Side-chain replacements in a minibinder against FliT

The target was the flagellar protein FliT from Paraburkholderia.

Target sequence: MTVDGYTLALAKRNGDAADSWKSYARQLEQELVNAKAGLEAMKALKDVVISELAKLDPNHHLMVKENQQNIIHRAYVAYGKPKS

Starting binder sequence: SSAARLSATVRRLLRRIRRFLARNPDARRIFRRIFRRIFRRLRRDGGPPPSPSDIISVMAEALLEILAA

All structures and binding changes described here were computed predictions, not measurements.

The first candidate carried L64F, and its predicted binding to the target dropped. Leu64, in the binder's third helix, had nestled among target residues Lys46, Gln68, Ile71 and Ile72. With phenylalanine there, the binder could not be placed reliably on the target. Both side chains are hydrophobic, so the site probably depended on the particular size and shape of leucine. The starting design remained the parent sequence, the one in which the next replacement was made.

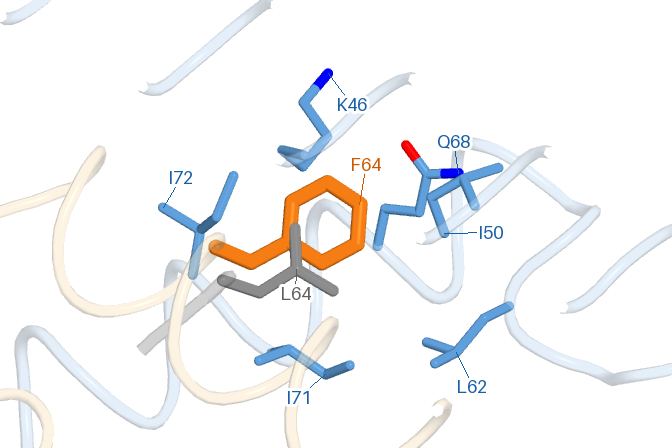
L64F, with the old side chain in gray, the new one in orange, and target residues including Lys46, Gln68, Ile71 and Ile72 in blue. In every panel, a dashed line is a polar contact in that particular model; the text follows the consensus of the predictions, so the two can differ.

Carrying A60W, the binder was predicted to bind worse than the parent sequence. Its Ala60, in the third helix, had only grazed the target's Val49, Ile50 and Leu62, and the tryptophan candidate had no well-defined bound arrangement. Light contact with a hydrophobic patch can suggest room to spare, but the space was apparently too small for an indole ring.

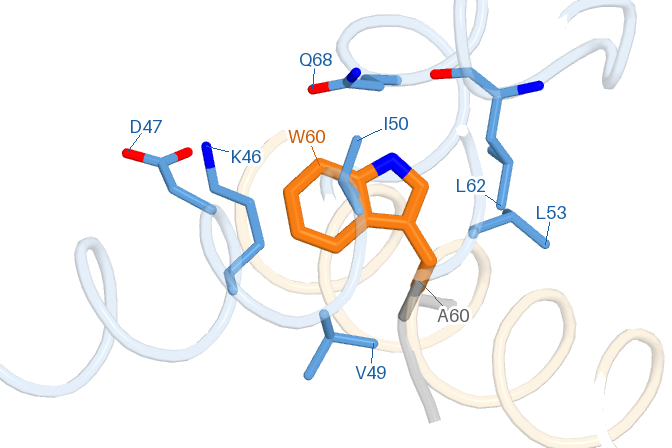
A60W laid onto the parent's pose, near target residues including Val49, Ile50 and Leu62.

With L13F, computed binding went down. Leu13, in the binder's first helix, had rested against the target's Glu52, whereas phenylalanine left the modelled complex uncertain. A rigid aromatic ring may have fitted less easily than leucine alongside the glutamate, and the replacement was dropped.

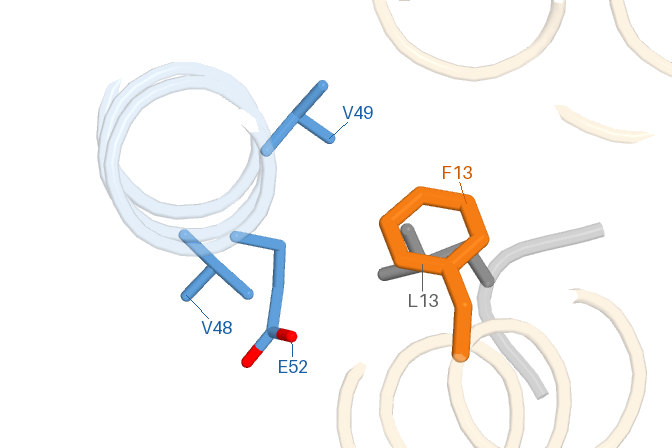
L13F beside target residues Val48, Val49 and Glu52.

The replacement S57D seemed to hurt predicted binding. Ser57 of the binder's third helix had lain against the target's Leu53 and His60, and no dependable complex emerged with aspartate. A carboxylate is much more costly to remove from water than a hydroxyl, which may have made it a poor neighbor for the target's leucine. Serine stayed.

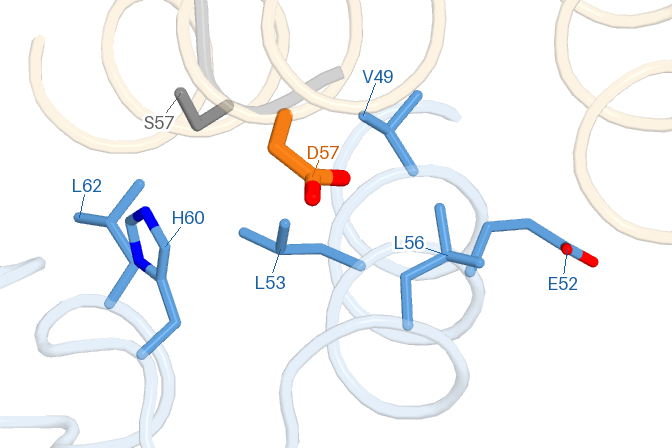
S57D laid onto the parent's pose, with target residues including Leu53, Leu56 and His60.

The binder bearing A68W underperformed the parent sequence in the predictions. Ala68, at the end of its third helix, had fitted its methyl group against the target's Ile72, Ala75 and Tyr76. With tryptophan, the binder's position was unresolved. The two helices probably approached too closely here to admit so large a side chain.

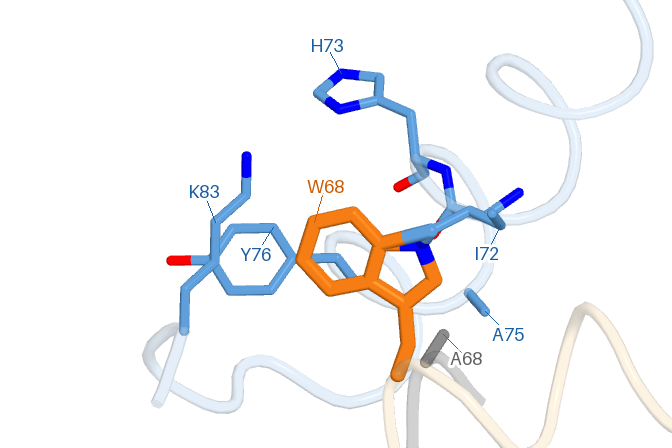
A68W with target residues including Ile72, Ala75 and Tyr76.

L67Y weakened the expected affinity for the target. Leu67, in the binder's third helix, had met the target's Met42, Lys43 and Lys46, while the tyrosine candidate gave no trustworthy contacts. Methionine and the hydrocarbon stems of lysines can form a nonpolar seat for leucine, and a longer ring tipped with a hydroxyl may have suited it poorly. Leucine was retained.

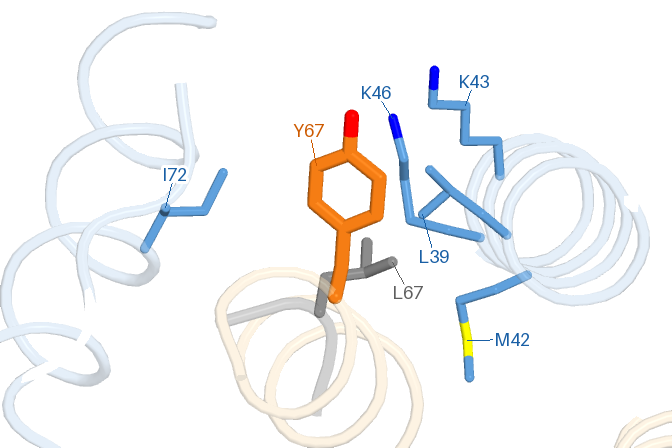
L67Y among target residues Leu39, Met42, Lys43, Lys46 and Ile72.

When E61L was tried, modelled binding fell. Glu61 of the binder's third helix had touched the target's Ile71. Leucine might seem the more natural partner for an isoleucine, yet this candidate did not settle into a clear complex and was set aside. The original contact did not explain the loss.

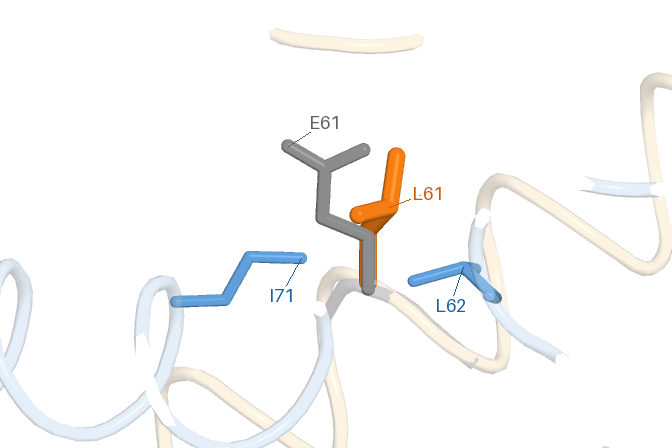
E61L near target residues Leu62 and Ile71.

A candidate carrying A60F was predicted to bind less well than the parent sequence. The slight contact of the binder's Ala60 with the target's Val49, Ile50 and Leu62 again gave way to an uncertain placement. Phenylalanine is smaller than tryptophan and wholly nonpolar, so the two results together pointed to a shortage of room.

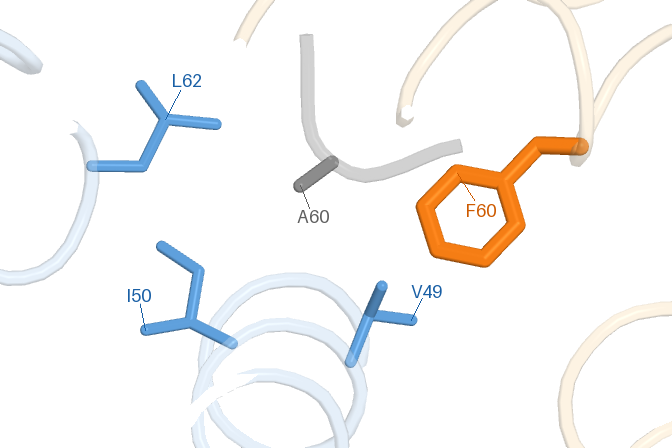
A60F laid onto the parent's pose, facing target residues Val49, Ile50 and Leu62.

With A27Y, predicted binding went up sharply. Ala27, in the binder's second helix, had scarcely reached the target's Met42, but tyrosine packed against it. Elsewhere, the binder's Thr9 gained a contact with the target's Glu52. Aromatic rings pair well with the polarizable side chain of methionine, and this one plausibly filled a gap and steadied the binder as a whole. The candidate became the parent sequence.

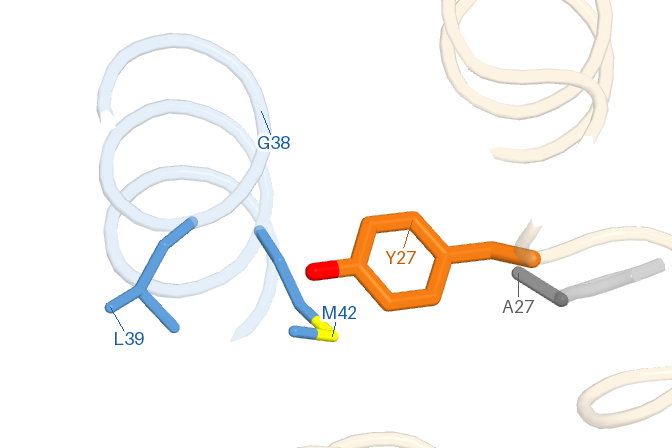
A27Y beside target residues Gly38, Leu39 and Met42.

L64S appeared to hurt computed binding severely and was not kept. The binder's Leu64 had joined the target's Lys46, Gln68, Ile71 and Ile72 in one cluster, and with serine the interface could no longer be defined. A small polar group would presumably leave that hollow unfilled. Taken with L64F, the result suggested a need for both the hydrophobicity and the dimensions of leucine.

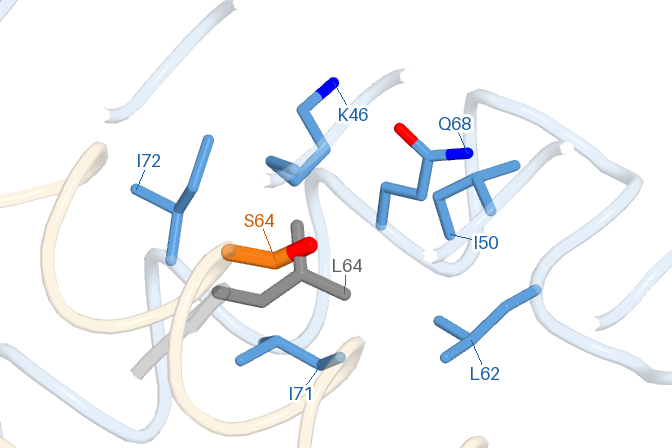
L64S with target residues including Lys46, Gln68, Ile71 and Ile72.

The binder bearing L63V fell short of the parent sequence in predicted binding. Leu63, in its third helix, had contacted the target's Leu45, Lys46 and Val49, and valine kept these partners while adding Met42. The binder's Ile56 and Leu67 also gained contacts with the target's Leu56 and Lys43, respectively. However, its Glu61 parted from the target's Ile71, and its Ala69 lost a backbone hydrogen bond to the target's Lys81. The shorter, beta-branched valine may have shifted the seating of the helix, at a cost the new contacts did not repay.

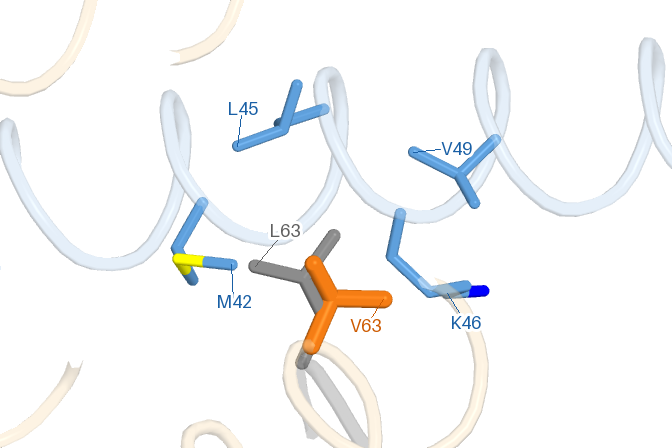
L63V against target residues Met42, Leu45, Lys46 and Val49.

I66L improved the predicted affinity for the target. This residue of the binder's third helix leaned on the target's Met42 both before and after the replacement, so no new partner accounted for the gain. Leucine branches farther from the backbone than isoleucine and is generally more favorable in a helix, and either property might have helped. I66L joined A27Y in the parent sequence.

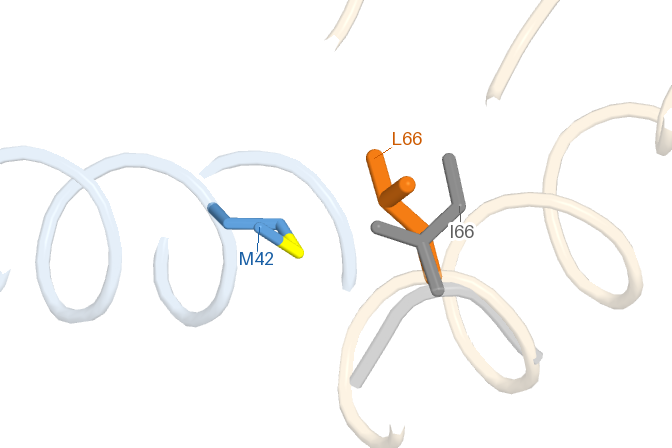
I66L beside target residue Met42.

When S53Q was tried, modelled binding held about steady. Ser53, early in the binder's third helix, had only brushed the target's Leu53, Leu56 and Asp57. Glutamine reached far enough to lie against Leu56 and form a hydrogen bond with Asp57. The cost of displacing water and ordering a flexible side chain may have offset these gains. The parent sequence kept its serine.

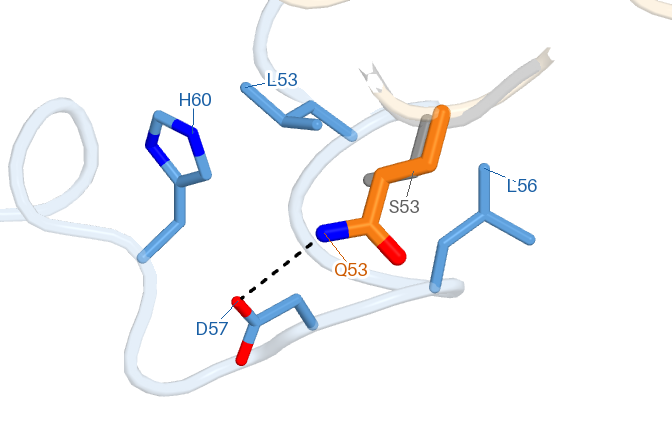
S53Q with target residues Leu53, Leu56, Asp57 and His60.

Carrying R28A, the binder was expected to bind much like the parent sequence. Neither arginine nor alanine at this second-helix position made a lasting contact with the target, although the binder's neighboring Tyr27 picked up one with the target's Gly38. The arginine's charge and length apparently mattered little to recognition. The replacement was not carried forward.

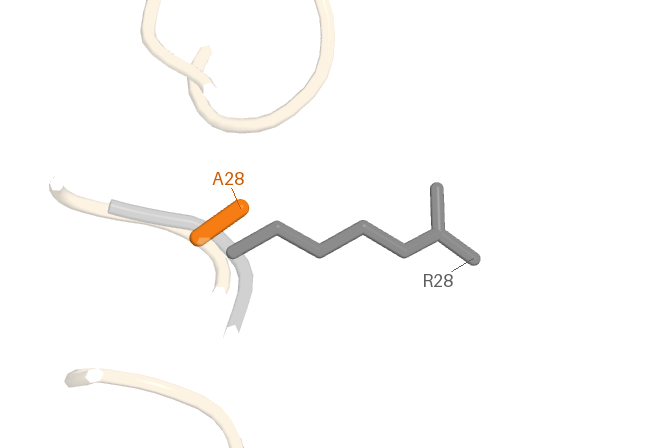
R28A, with no target residue close enough to be drawn.

With I56R, computed binding went down steeply. Ile56 of the binder's third helix had made a hydrophobic contact with the target's Leu53, and arginine left no credible bound arrangement. A long, charged side chain was probably hard to accommodate against this nonpolar surface. The parent sequence was unchanged.

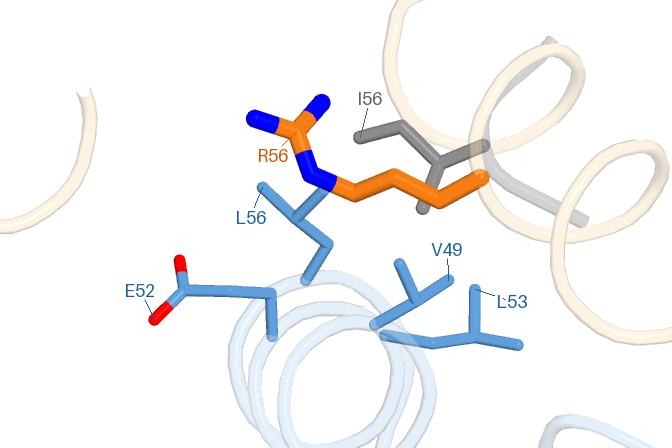
I56R near target residues Val49, Glu52, Leu53 and Leu56.

I56V seemed to make little difference to predicted binding. Valine preserved the isoleucine's contact with the target's Leu53 and also touched the target's Leu56. Set beside the arginine result, this suggested that the position needed nonpolar character but could spare a carbon atom. With no clear gain, isoleucine stayed.

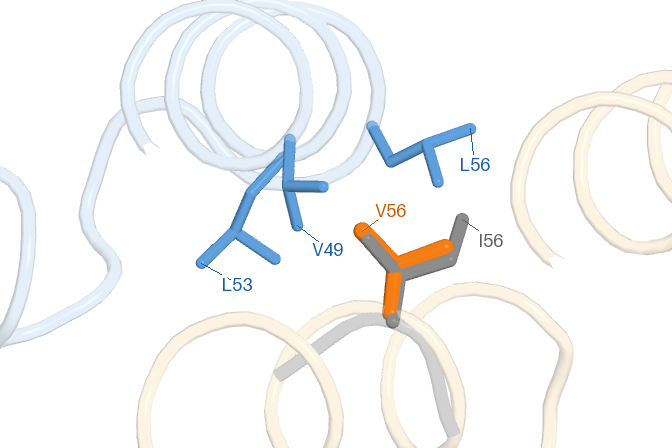
I56V near target residues Val49, Leu53 and Leu56.

The binder bearing A60W, this time alongside A27Y and I66L, greatly underperformed the parent sequence in the predictions. Its Ala60 had still been just within reach of the target's Val49, Ile50 and Leu62, and tryptophan once more left the complex undefined. Improvements elsewhere had apparently done nothing to make room at this position.

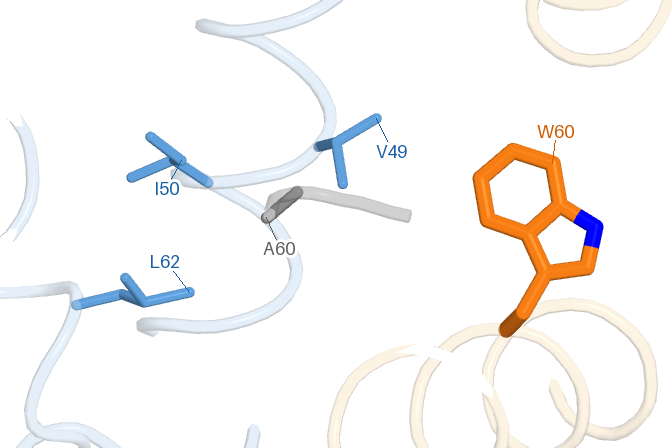
A60W laid onto the parent's pose, with target residues Val49, Ile50 and Leu62.

A68G strengthened the expected affinity for the target. The alanine's packing against the target's Ile72, Ala75 and Tyr76 was exchanged for a hydrogen bond between the backbones of the binder's Gly68 and the target's Tyr76. The binder's Leu67 gained contact with the target's Ile72, while its Glu61 lost contact with Ile71. Glycine usually destabilizes a helix, but that penalty is small at the very end, where its flexibility and lack of a side chain may have allowed a closer approach. This reading also fitted the earlier loss with tryptophan. A68G entered the parent sequence.

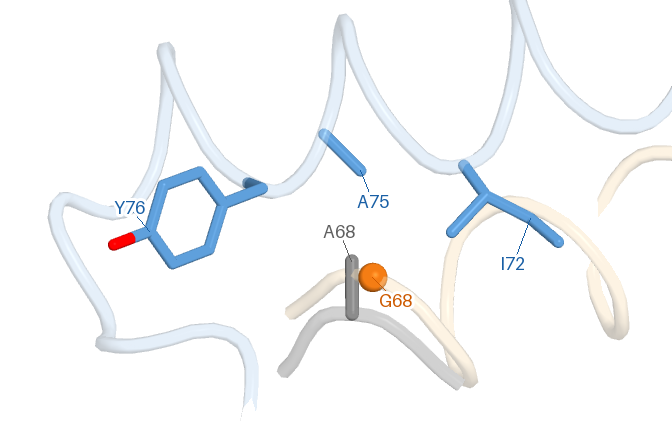
A68G beside target residues Ile72, Ala75 and Tyr76.

When L67Y was tried in this new parent sequence, predicted binding dropped sharply. The binder's Leu67 had by then been lodged among the target's Met42, Lys46 and Ile72, and tyrosine again gave no reliable placement. The site appeared to prefer a compact aliphatic group whether alanine or glycine came next in the chain, and leucine was kept.

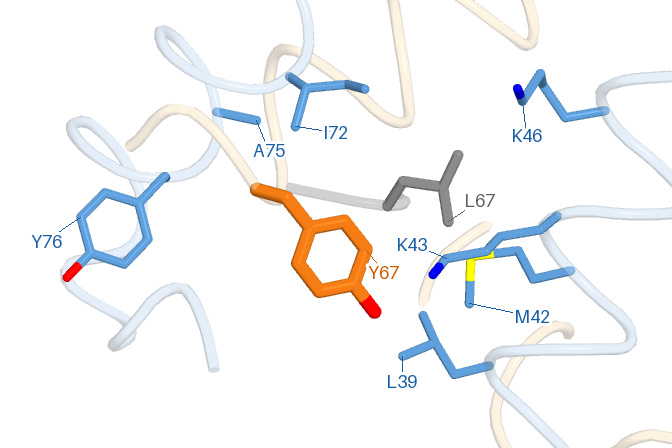
L67Y laid onto the parent's pose, with target residues including Met42, Lys46 and Ile72.

The best design overall was A27Y+I66L+A68G. It was predicted to bind far better than the starting design, and its interface was modelled with confidence.

Final binder sequence: SSAARLSATVRRLLRRIRRFLARNPDYRRIFRRIFRRIFRRLRRDGGPPPSPSDIISVMAEALLELLGA

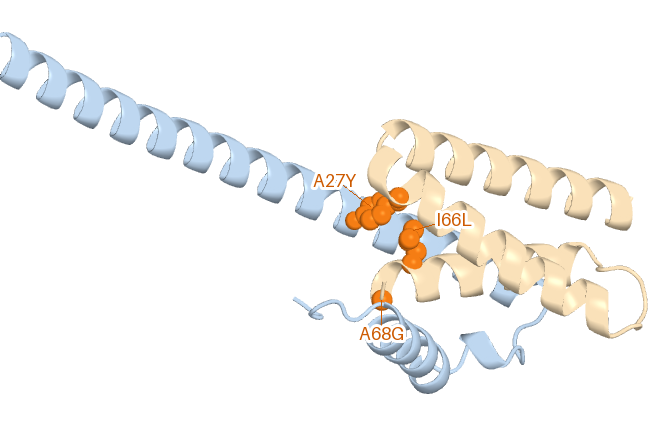
The whole final complex, with the target in pale blue, the binder in pale orange, and the side chains that differ from the start as orange spheres.

The predictions favored a binder that laid a closely fitted, largely aliphatic helix along FliT. On that third helix, Ile56 met the target's Leu53; Leu63 met its Leu45, Lys46 and Val49; Leu64 met its Lys46, Gln68, Ile71 and Ile72; and Leu67 met its Met42, Lys46 and Ile72. Leucine was preferred to the alternatives tried at binder positions 63, 64 and 67, while position 56 accepted isoleucine or valine. The binder's first helix added packing through Leu6, Thr9, Leu13, Ile17 and Phe20, and a salt bridge from Arg12 to the target's Glu52, although only Leu13 among these was varied.

The predicted gains came in two places. Around the target's Met42, the favored binder residues were tyrosine at 27 and leucine at 66. Beside the target's Tyr76, the preference was for glycine at 68, which formed a backbone hydrogen bond. An added hydrogen bond from binder position 53 and the removal of Arg28 made little difference.

The predictions also favored keeping the binder's Ala60 small, its Ser57 uncharged and its Glu61 in place of leucine. They argued against aromatic rings at binder positions 13, 60, 64, 67 and 68, arginine at 56, aspartate at 57, and shortened side chains at 63 and 64. Added bulk helped only at position 27, where a short side chain on the second helix had left the target's Met42 almost out of reach.